# Mutations in a nanobody designed against a Methanocella Rieske-type ferredoxin

Target, a 2Fe-2S Rieske-type ferredoxin from Methanocella: MVYTKVAKTADIQPGTIKGFVIDGKKIAVANVDGQFFSIEDSCPHQKQPLSQGMMMGNVVMCLYHGYRVDLTTGESLNTANERVKTYPAKVEGDDILIDV

Starting nanobody, numbered sequentially rather than by an antibody scheme: QVQLVETGGGLVQAGGSLRLSCVASGGTSSIITVGWFRQAPGKERDFVAGILTKLGNTYYQDSVKGRFTISRDNAKNTVYLQMNSLKPEDTAVYYCKAVITTSSSRVYYDDVWGRGTLVTVSS

Backbone model:
């Protein structure tokens, strides 16, 4: 378990998502109503970054084919039993940390 | 760098139409996607429509399909939301959002929000 600081809480406002490269991995970090969630930044369908998509509450939608992923669980809303990898996220002070 | 300004909001009767404009300035070549969101009082900000700026793919929230159209004018760096058959439940502050590329090797996409424009639909 190795937590890495990725951003300040103020850098990712509620309803926004950003793409990061951490230890060579593309990771999307989203603020869902003041809680931070991190997932693999790759749409399962065509590997497009989810961080370029649009958030709808706890869901992000990739605009290439309308693929939707639940940010809190990593689950696909389009394909049963398909999910993206999630990473634990926490806040310490004003730092966002993820366990990559 | 990238700044977004929404215009076109106002008061309109149910069944009417409005066109919102999202004018982008500063570093506009970095814009990948643009979306419209809306926030009614006491509600969370909700997705309305989005567009891929280069490919032109568009997507809509189910409640607005067939009534709203997102489009882009590349020469004006402007994204539009044409809103037809407006209903009182469409009353909200409408925000545009852009996803941009960054120059950072660590943070490769970020977003920019406009300040919003109020749409009020009266019965």
């Amino acid at each position: 378990m190795v937590y890495t600081k990725v951003a300040k809480t103020a850098d990712i406002q509620p309803g926004t998502i950003k793409g990061f490269v951490i230890d060579g991995k593309k990771i999307a970090v989203a603020n869902v109503d003041g809680q931070f969630f991190s997932i693999e930044d790759s749409c399962p369908h065509q590997k497009q970054p989810l961080s370029q998509g649009m958030m709808m509450g706890n869901v992000v939608m990739c605009l290439y084919h309308g693929y939707r992923v639940d940010l809190t669980t990593g689950e696909s809303l389009n394909t049963a039993n398909e999910r993206v990898k999630t990473y634990p996220a926490k806040v310490e002070g004003d730092d966002i940390l993820i366990d990559v | 760098q990238v700044q977004l300004v929404e215009t076109g909001g106002g008061l309109v009767q149910a069944g009417g139409s409005l066109r919102l404009s999202c004018v982008a300035s500063g570093g506009t070549s970095s814009i990948i996607t643009v979306g419209w969101f809306r926030q009614a009082p006491g509600k969370e900000r909700d997705f309305v429509a989005g567009i891929l700026t280069k490919l032109g793919n568009t997507y809509y929230q189910d409640s607005v399909k067939g009534r709203f159209t997102i489009s882009r004018d590349n020469a004006k760096n402007t994204v539009y939301l044409q809103m037809n058959s407006l209903k009182p439940e469409d009353t909200a502050v409408y925000y545009c959002k852009a996803v941009i590329t960054t120059s950072s090797s660590r943070v490769y996409y970020d977003d920019v929000w406009g300040r919003g424009t109020l749409v009020t639909v009266s019965s």

All structures and effects on binding described here are computed predictions, not measurements.

## L55F

The L55F variant ranks about level with the starting design. Leucine at this CDR2 position rests against target Y64, and phenylalanine does the same. The aromatic ring finds no new partner, and the parent sequence keeps L55.

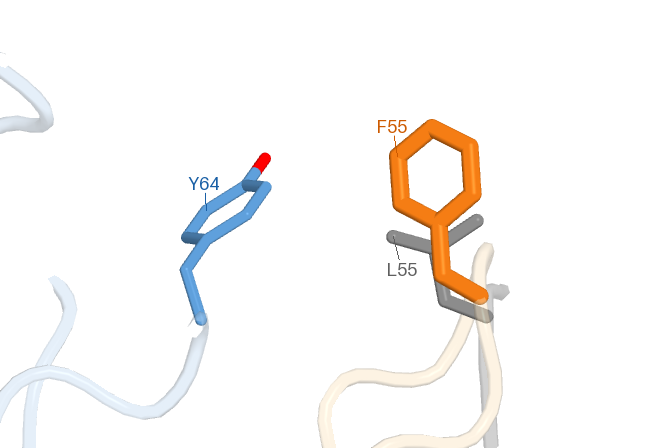
Binder L55F beside target Y64, with the old side chain in gray, the new one in orange and the target in blue. In every panel, a dashed line is a polar contact in that particular model; the text goes by what most predictions agree on, which may be fewer bonds.

## L52A

With L52A, predicted affinity falls. Binder L52, in CDR2, lies against target L63 and Y64, whereas alanine only grazes L63. A methyl group is probably too short to cover this hydrophobic patch, and L52 stays.

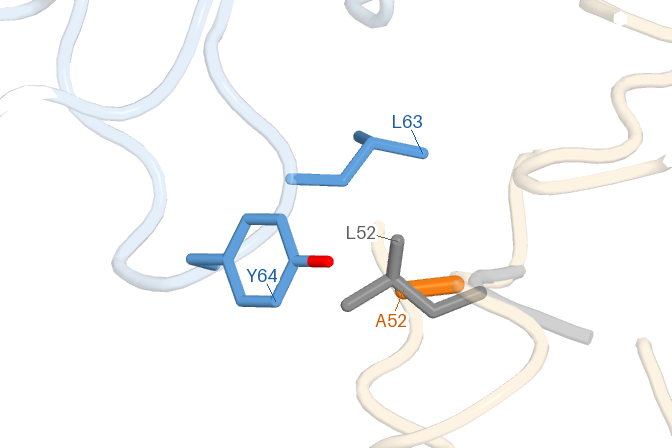
Binder L52A with target L63 and Y64.

## T33S and Y108G

This variant comes out far behind in the prediction, with no reliable binding pose. In the parent, CDR1 residue T33 hydrogen-bonds to the backbone of target Q52 and touches L63. CDR3 residue Y108 pairs its backbone with target G19, lies along the G19–V21 strand and K26, and hydrogen-bonds to D41. Removing that ring is a plausible cause, but its effect cannot be separated from that of T33S. Neither is kept.

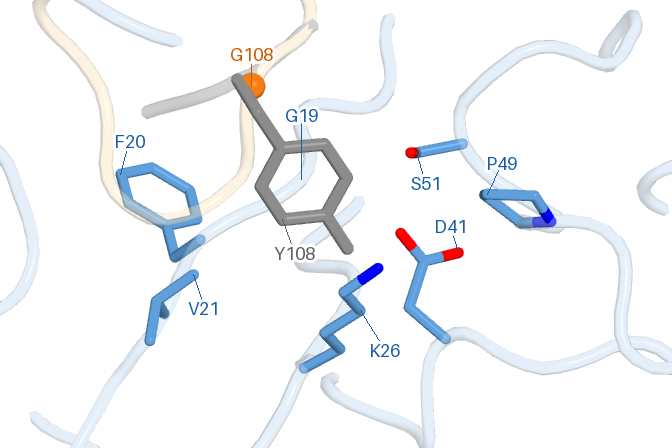
Binder Y108G, laid onto the parent's pose, with target G19, F20, V21, K26 and D41.

## L52N and T102D

Together, L52N and T102D rank lower than the parent. Binder N52 still meets target L63 but loses Y64, as alanine did. CDR3 position 102 makes no lasting target contact as either residue. A polar amide on the hydrophobic patch is the likelier explanation, although T102D is not tested alone. The parent is unchanged.

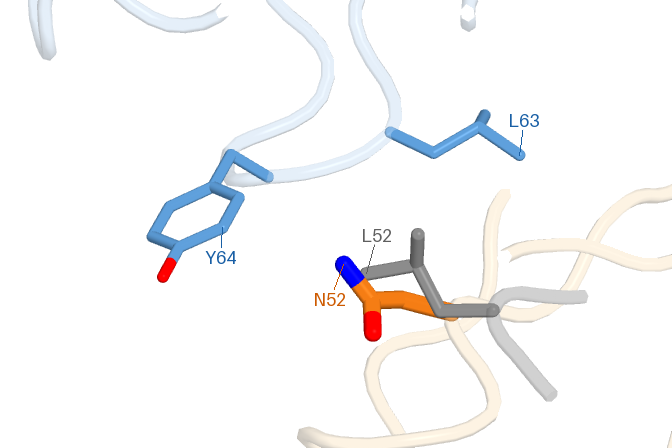
Binder L52N with target L63 and Y64.

## L52P, Y59G and S105G

By the model, this variant is far less likely to bind, and its placement is uncertain. It replaces the leucine that covers target L63 and Y64 and removes CDR2 residue Y59, which contacts target M61, L63, H65 and G66 and hydrogen-bonds to the L63 and G66 backbone. Binder S105, in CDR3, only brushes target V21. Lost packing and altered loop conformations could each contribute, and all three mutations are dropped.

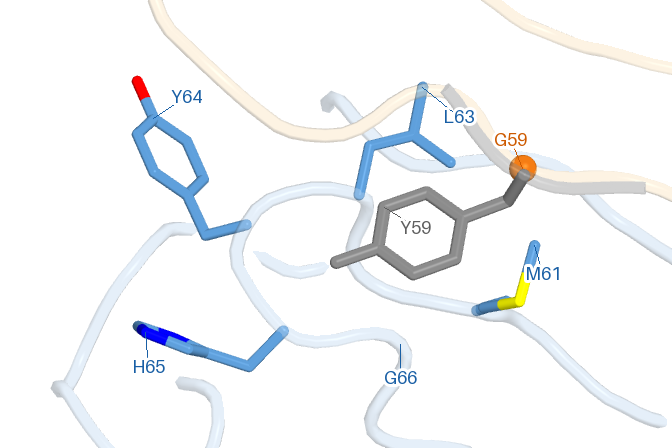
Binder Y59G, laid onto the parent's pose, with target M61 and L63–G66.

## I32V, Y59H and Y109F

This combination comes out ahead in the prediction and becomes the parent sequence. In CDR1, V32 skims target Q52 as isoleucine did, while neighboring T33 gains packing against Q52. Binder H59 preserves the tyrosine's packing and its hydrogen bonds to the target backbone. In CDR3, F109 keeps the backbone pairing with target G19 and the contacts with P49, S51 and Q52, but loses the hydrogen bond to Q52. These small differences do not show which mutation helps.

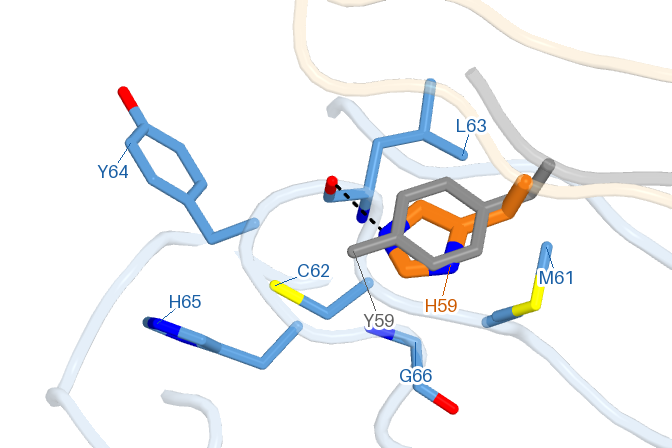
Binder Y59H with target M61–G66.

## R106N

Predicted affinity is essentially unchanged by R106N. In the current parent, CDR3 residue R106 hydrogen-bonds to the backbone of target K5 and pairs its own backbone with V21. Asparagine keeps only the V21 pairing, which suggests that the arginine side chain adds little. The parent retains R106.

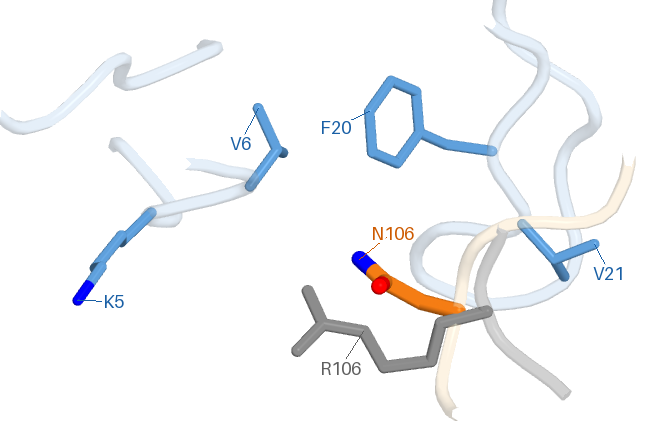
Binder R106N with target K5, V6, F20 and V21.

## V32I

Returning position 32 to isoleucine ranks far lower and leaves no dependable pose. Binder V32 makes only marginal contact with target Q52, and the starting design accommodated isoleucine, so the contacts do not explain the drop. Valine appears to matter alongside H59 and F109, and it stays.

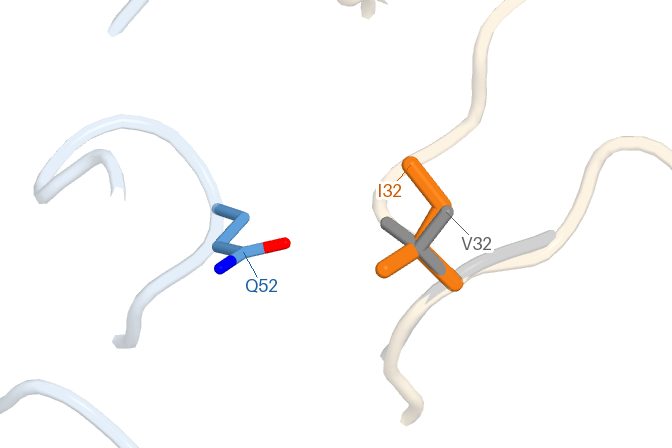
Binder V32I, laid onto the parent's pose, with target Q52.

## R106N and V107S

Paired with V107S, R106N gives a variant that ranks higher, and both mutations are carried forward. Binder N106 trades the arginine's bonds with target K5 and V21 for a hydrogen bond to the V6 backbone and packing against F20. S107 keeps the valine's contact with F20 and adds a hydrogen bond to the backbone of target G19. Meanwhile, binder F109 loses its G19 pairing and D110 its packing against target K18.

Because R106N alone is neutral, the gain points to V107S, at least next to N106. A small hydroxyl side chain may suit the exposed backbone of this strand.

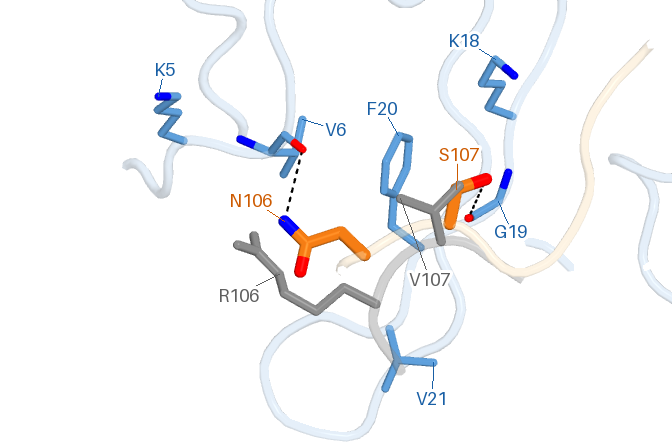
Binder R106N and V107S with target K5, V6 and K18–V21.

## H59W

The model finds H59W less likely to bind. Tryptophan touches the same target residues as histidine (M61, L63, H65 and G66) and still hydrogen-bonds to the L63 backbone. However, it loses the bond to G66 that both histidine and tyrosine make, perhaps because the bulkier ring cannot align its polar group as well. H59 remains.

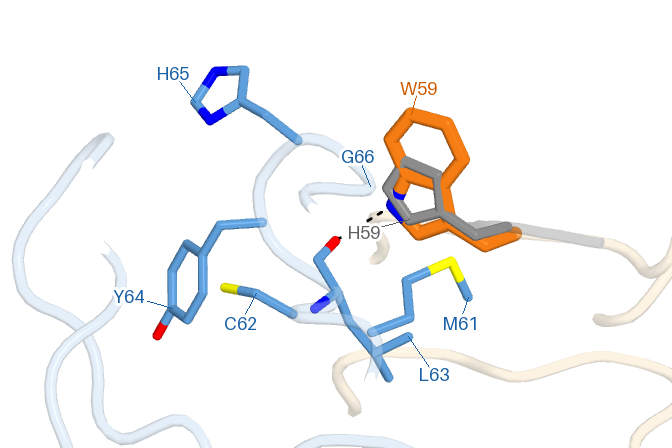
Binder H59W with target M61–G66.

## I51N, V99R and D110V

Predicted affinity falls sharply for this variant, and the nanobody shifts on the target. In CDR2, N51 gives up the isoleucine's faint contact with target L63. In CDR3, R99 hydrogen-bonds to the backbone of target S51 and G53, where valine lay against Q52. V110 forfeits the salt bridge to target K18 and only skirts Q13 and T16.

Binder T33 also loses its hold on target Q52 and L63. New contacts from binder T33, F37 and R45 to target M54, M61 and M56, respectively, evidently do not compensate. No single mutation can be blamed, and none is kept.

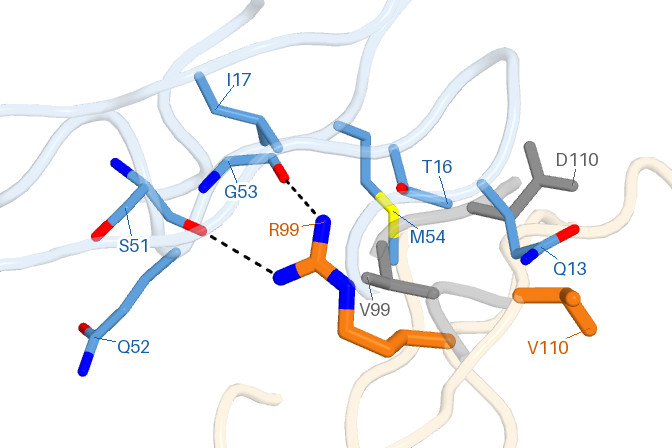
Binder V99R and D110V, with the parent laid onto the new pose, near target Q13, T16, I17 and S51–M54.

## L52I, S107R and F109Y

These mutations put the variant far behind in the prediction. Binder I52 still covers target L63 and Y64. R107 lies against target K18 and F20 but lacks the serine's hydrogen bond to G19. Y109 keeps the phenylalanine's packing and regains its bonds to target G19 and Q52. Binder N106 also pairs with target V21, D110 leans against K18, and D111 forms a salt bridge to K18.

The contacts, which mostly look favorable, do not account for so large a loss. Replacing S107 with a positive residue beside a target lysine may contribute, but this is not isolated. The parent stands.

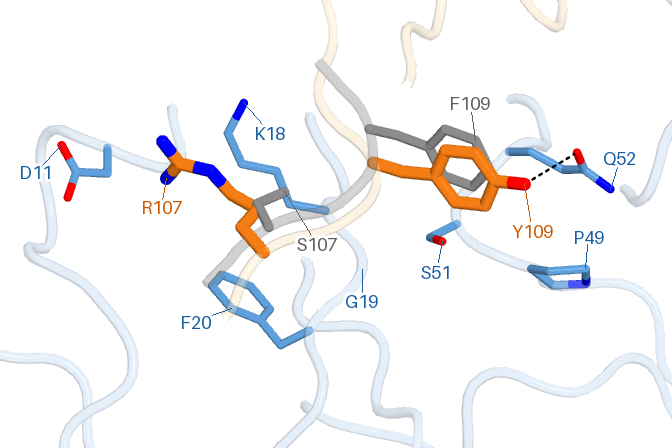
Binder F109Y and S107R with target K18–F20, P49, S51 and Q52.

## F109N

Predicted affinity rises with F109N, which joins the parent sequence. Phenylalanine sits against target P49, S51 and Q52. Asparagine instead hydrogen-bonds to the backbone of target I17, G19 and S51 and touches K18. A compact amide can both donate and accept hydrogen bonds, and probably satisfies these backbone groups better than a ring does.

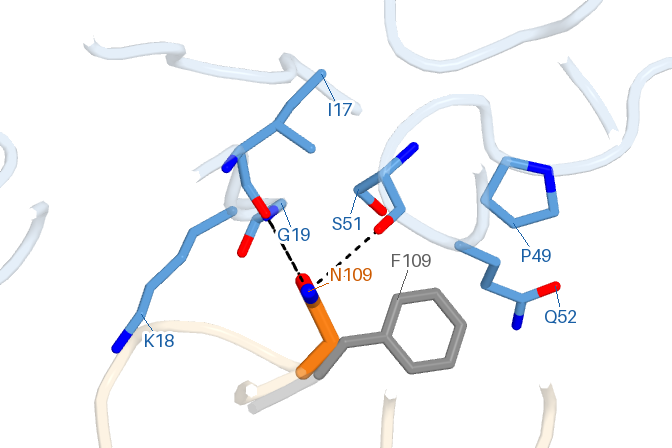
Binder F109N with target I17–G19, P49, S51 and Q52.

## V99L

The V99L variant ranks lower. In the current parent, V99 lightly touches target S51 through M54. Leucine presses more firmly against Q52, but binder T33 loses its hydrogen bond to the Q52 backbone, as it did in the variant containing R99. A longer side chain may crowd that bond, and V99 is retained.

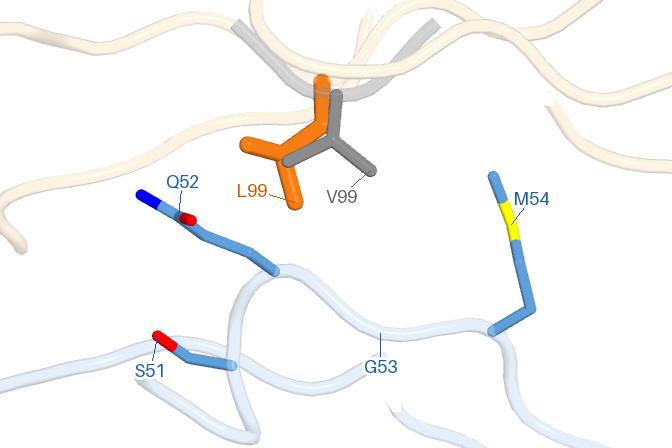
Binder V99L with target S51–M54.

## G35S

By the model, G35S is much less likely to bind. This CDR1 position only grazes target M54 as either glycine or serine, and the losses appear elsewhere. Binder T33 loses its hydrogen bond to target Q52, and H59 loses its bond and packing with G66. Even a small side chain here seems to disturb how the loops sit, so G35 stays.

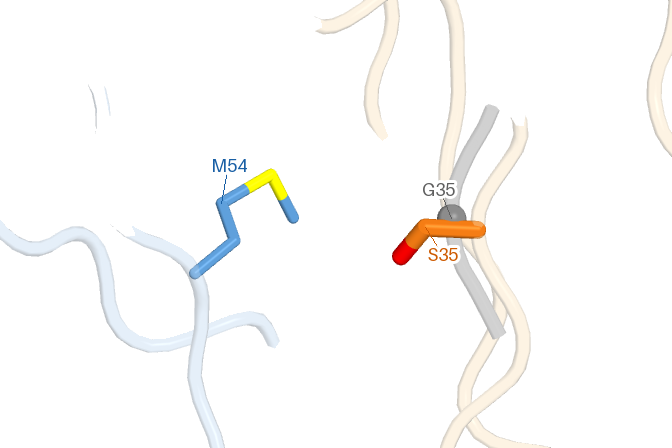
Binder G35S with target M54.

## V34L and Y108N

This pair comes out behind in the prediction and is not adopted. CDR1 position 34 has only slight contact with target M54 as either residue. Binder N108 keeps its backbone pairing and packing with target G19 but loses F20, V21, K26 and the hydrogen bond to D41. S107 also loses its bond to G19, while N109 gains packing against target S51. The missing tyrosine ring is the likelier cause, although V34L is not tested alone.

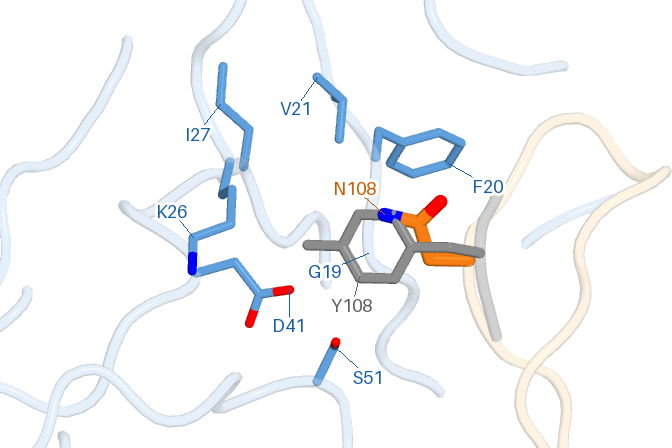
Binder Y108N with target G19–V21, K26 and D41.

## The final design

The best design carries I32V, Y59H, R106N, V107S and Y109N. It ranks far higher than the starting nanobody, and its interface is predicted with confidence.

Final sequence: QVQLVETGGGLVQAGGSLRLSCVASGGTSSIVTVGWFRQAPGKERDFVAGILTKLGNTHYQDSVKGRFTISRDNAKNTVYLQMNSLKPEDTAVYYCKAVITTSSSNSYNDDVWGRGTLVTVSS

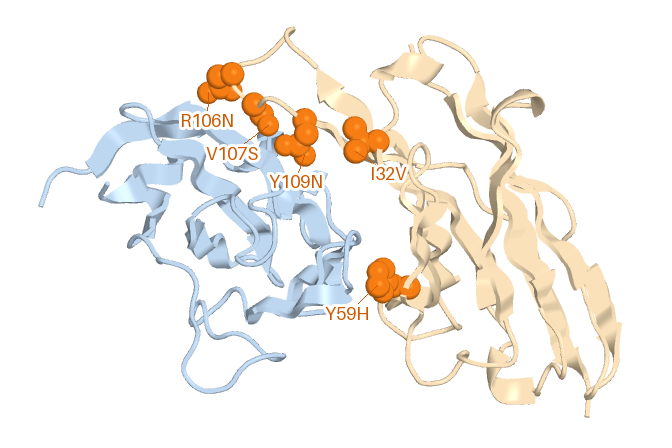
The final complex, with the target in pale blue, the binder in pale orange and the side chains that differ from the start as orange spheres.

## What the predictions favor

Along the target's I17–V21 strand, the predictions favor small polar side chains at binder positions 107 and 109, where serine and asparagine hydrogen-bond to the target backbone. Between them, Y108 supplies broad packing and a bond to target D41, and both variants that replace it rank lower. Binder D110 complements target K18, while position 106 accepts arginine or asparagine.

On the target's M54–G66 surface, framework residues F37 and F47 cover methionines, and binder N57 bonds to the Y64 backbone, though none of these is varied. The model prefers leucine at binder position 52 to cover target L63 and Y64, and accepts leucine or phenylalanine at 55. Position 59 suits a polar ring, histidine or tyrosine, that bonds to the backbone of target L63 and G66.

Near target Q52, the predictions favor a compact arrangement of binder V32, G35 and V99 around T33 and its hydrogen bond to the Q52 backbone. They disfavor extra bulk at 32, 35 or 99, tryptophan at 59, and a short or polar residue at 52.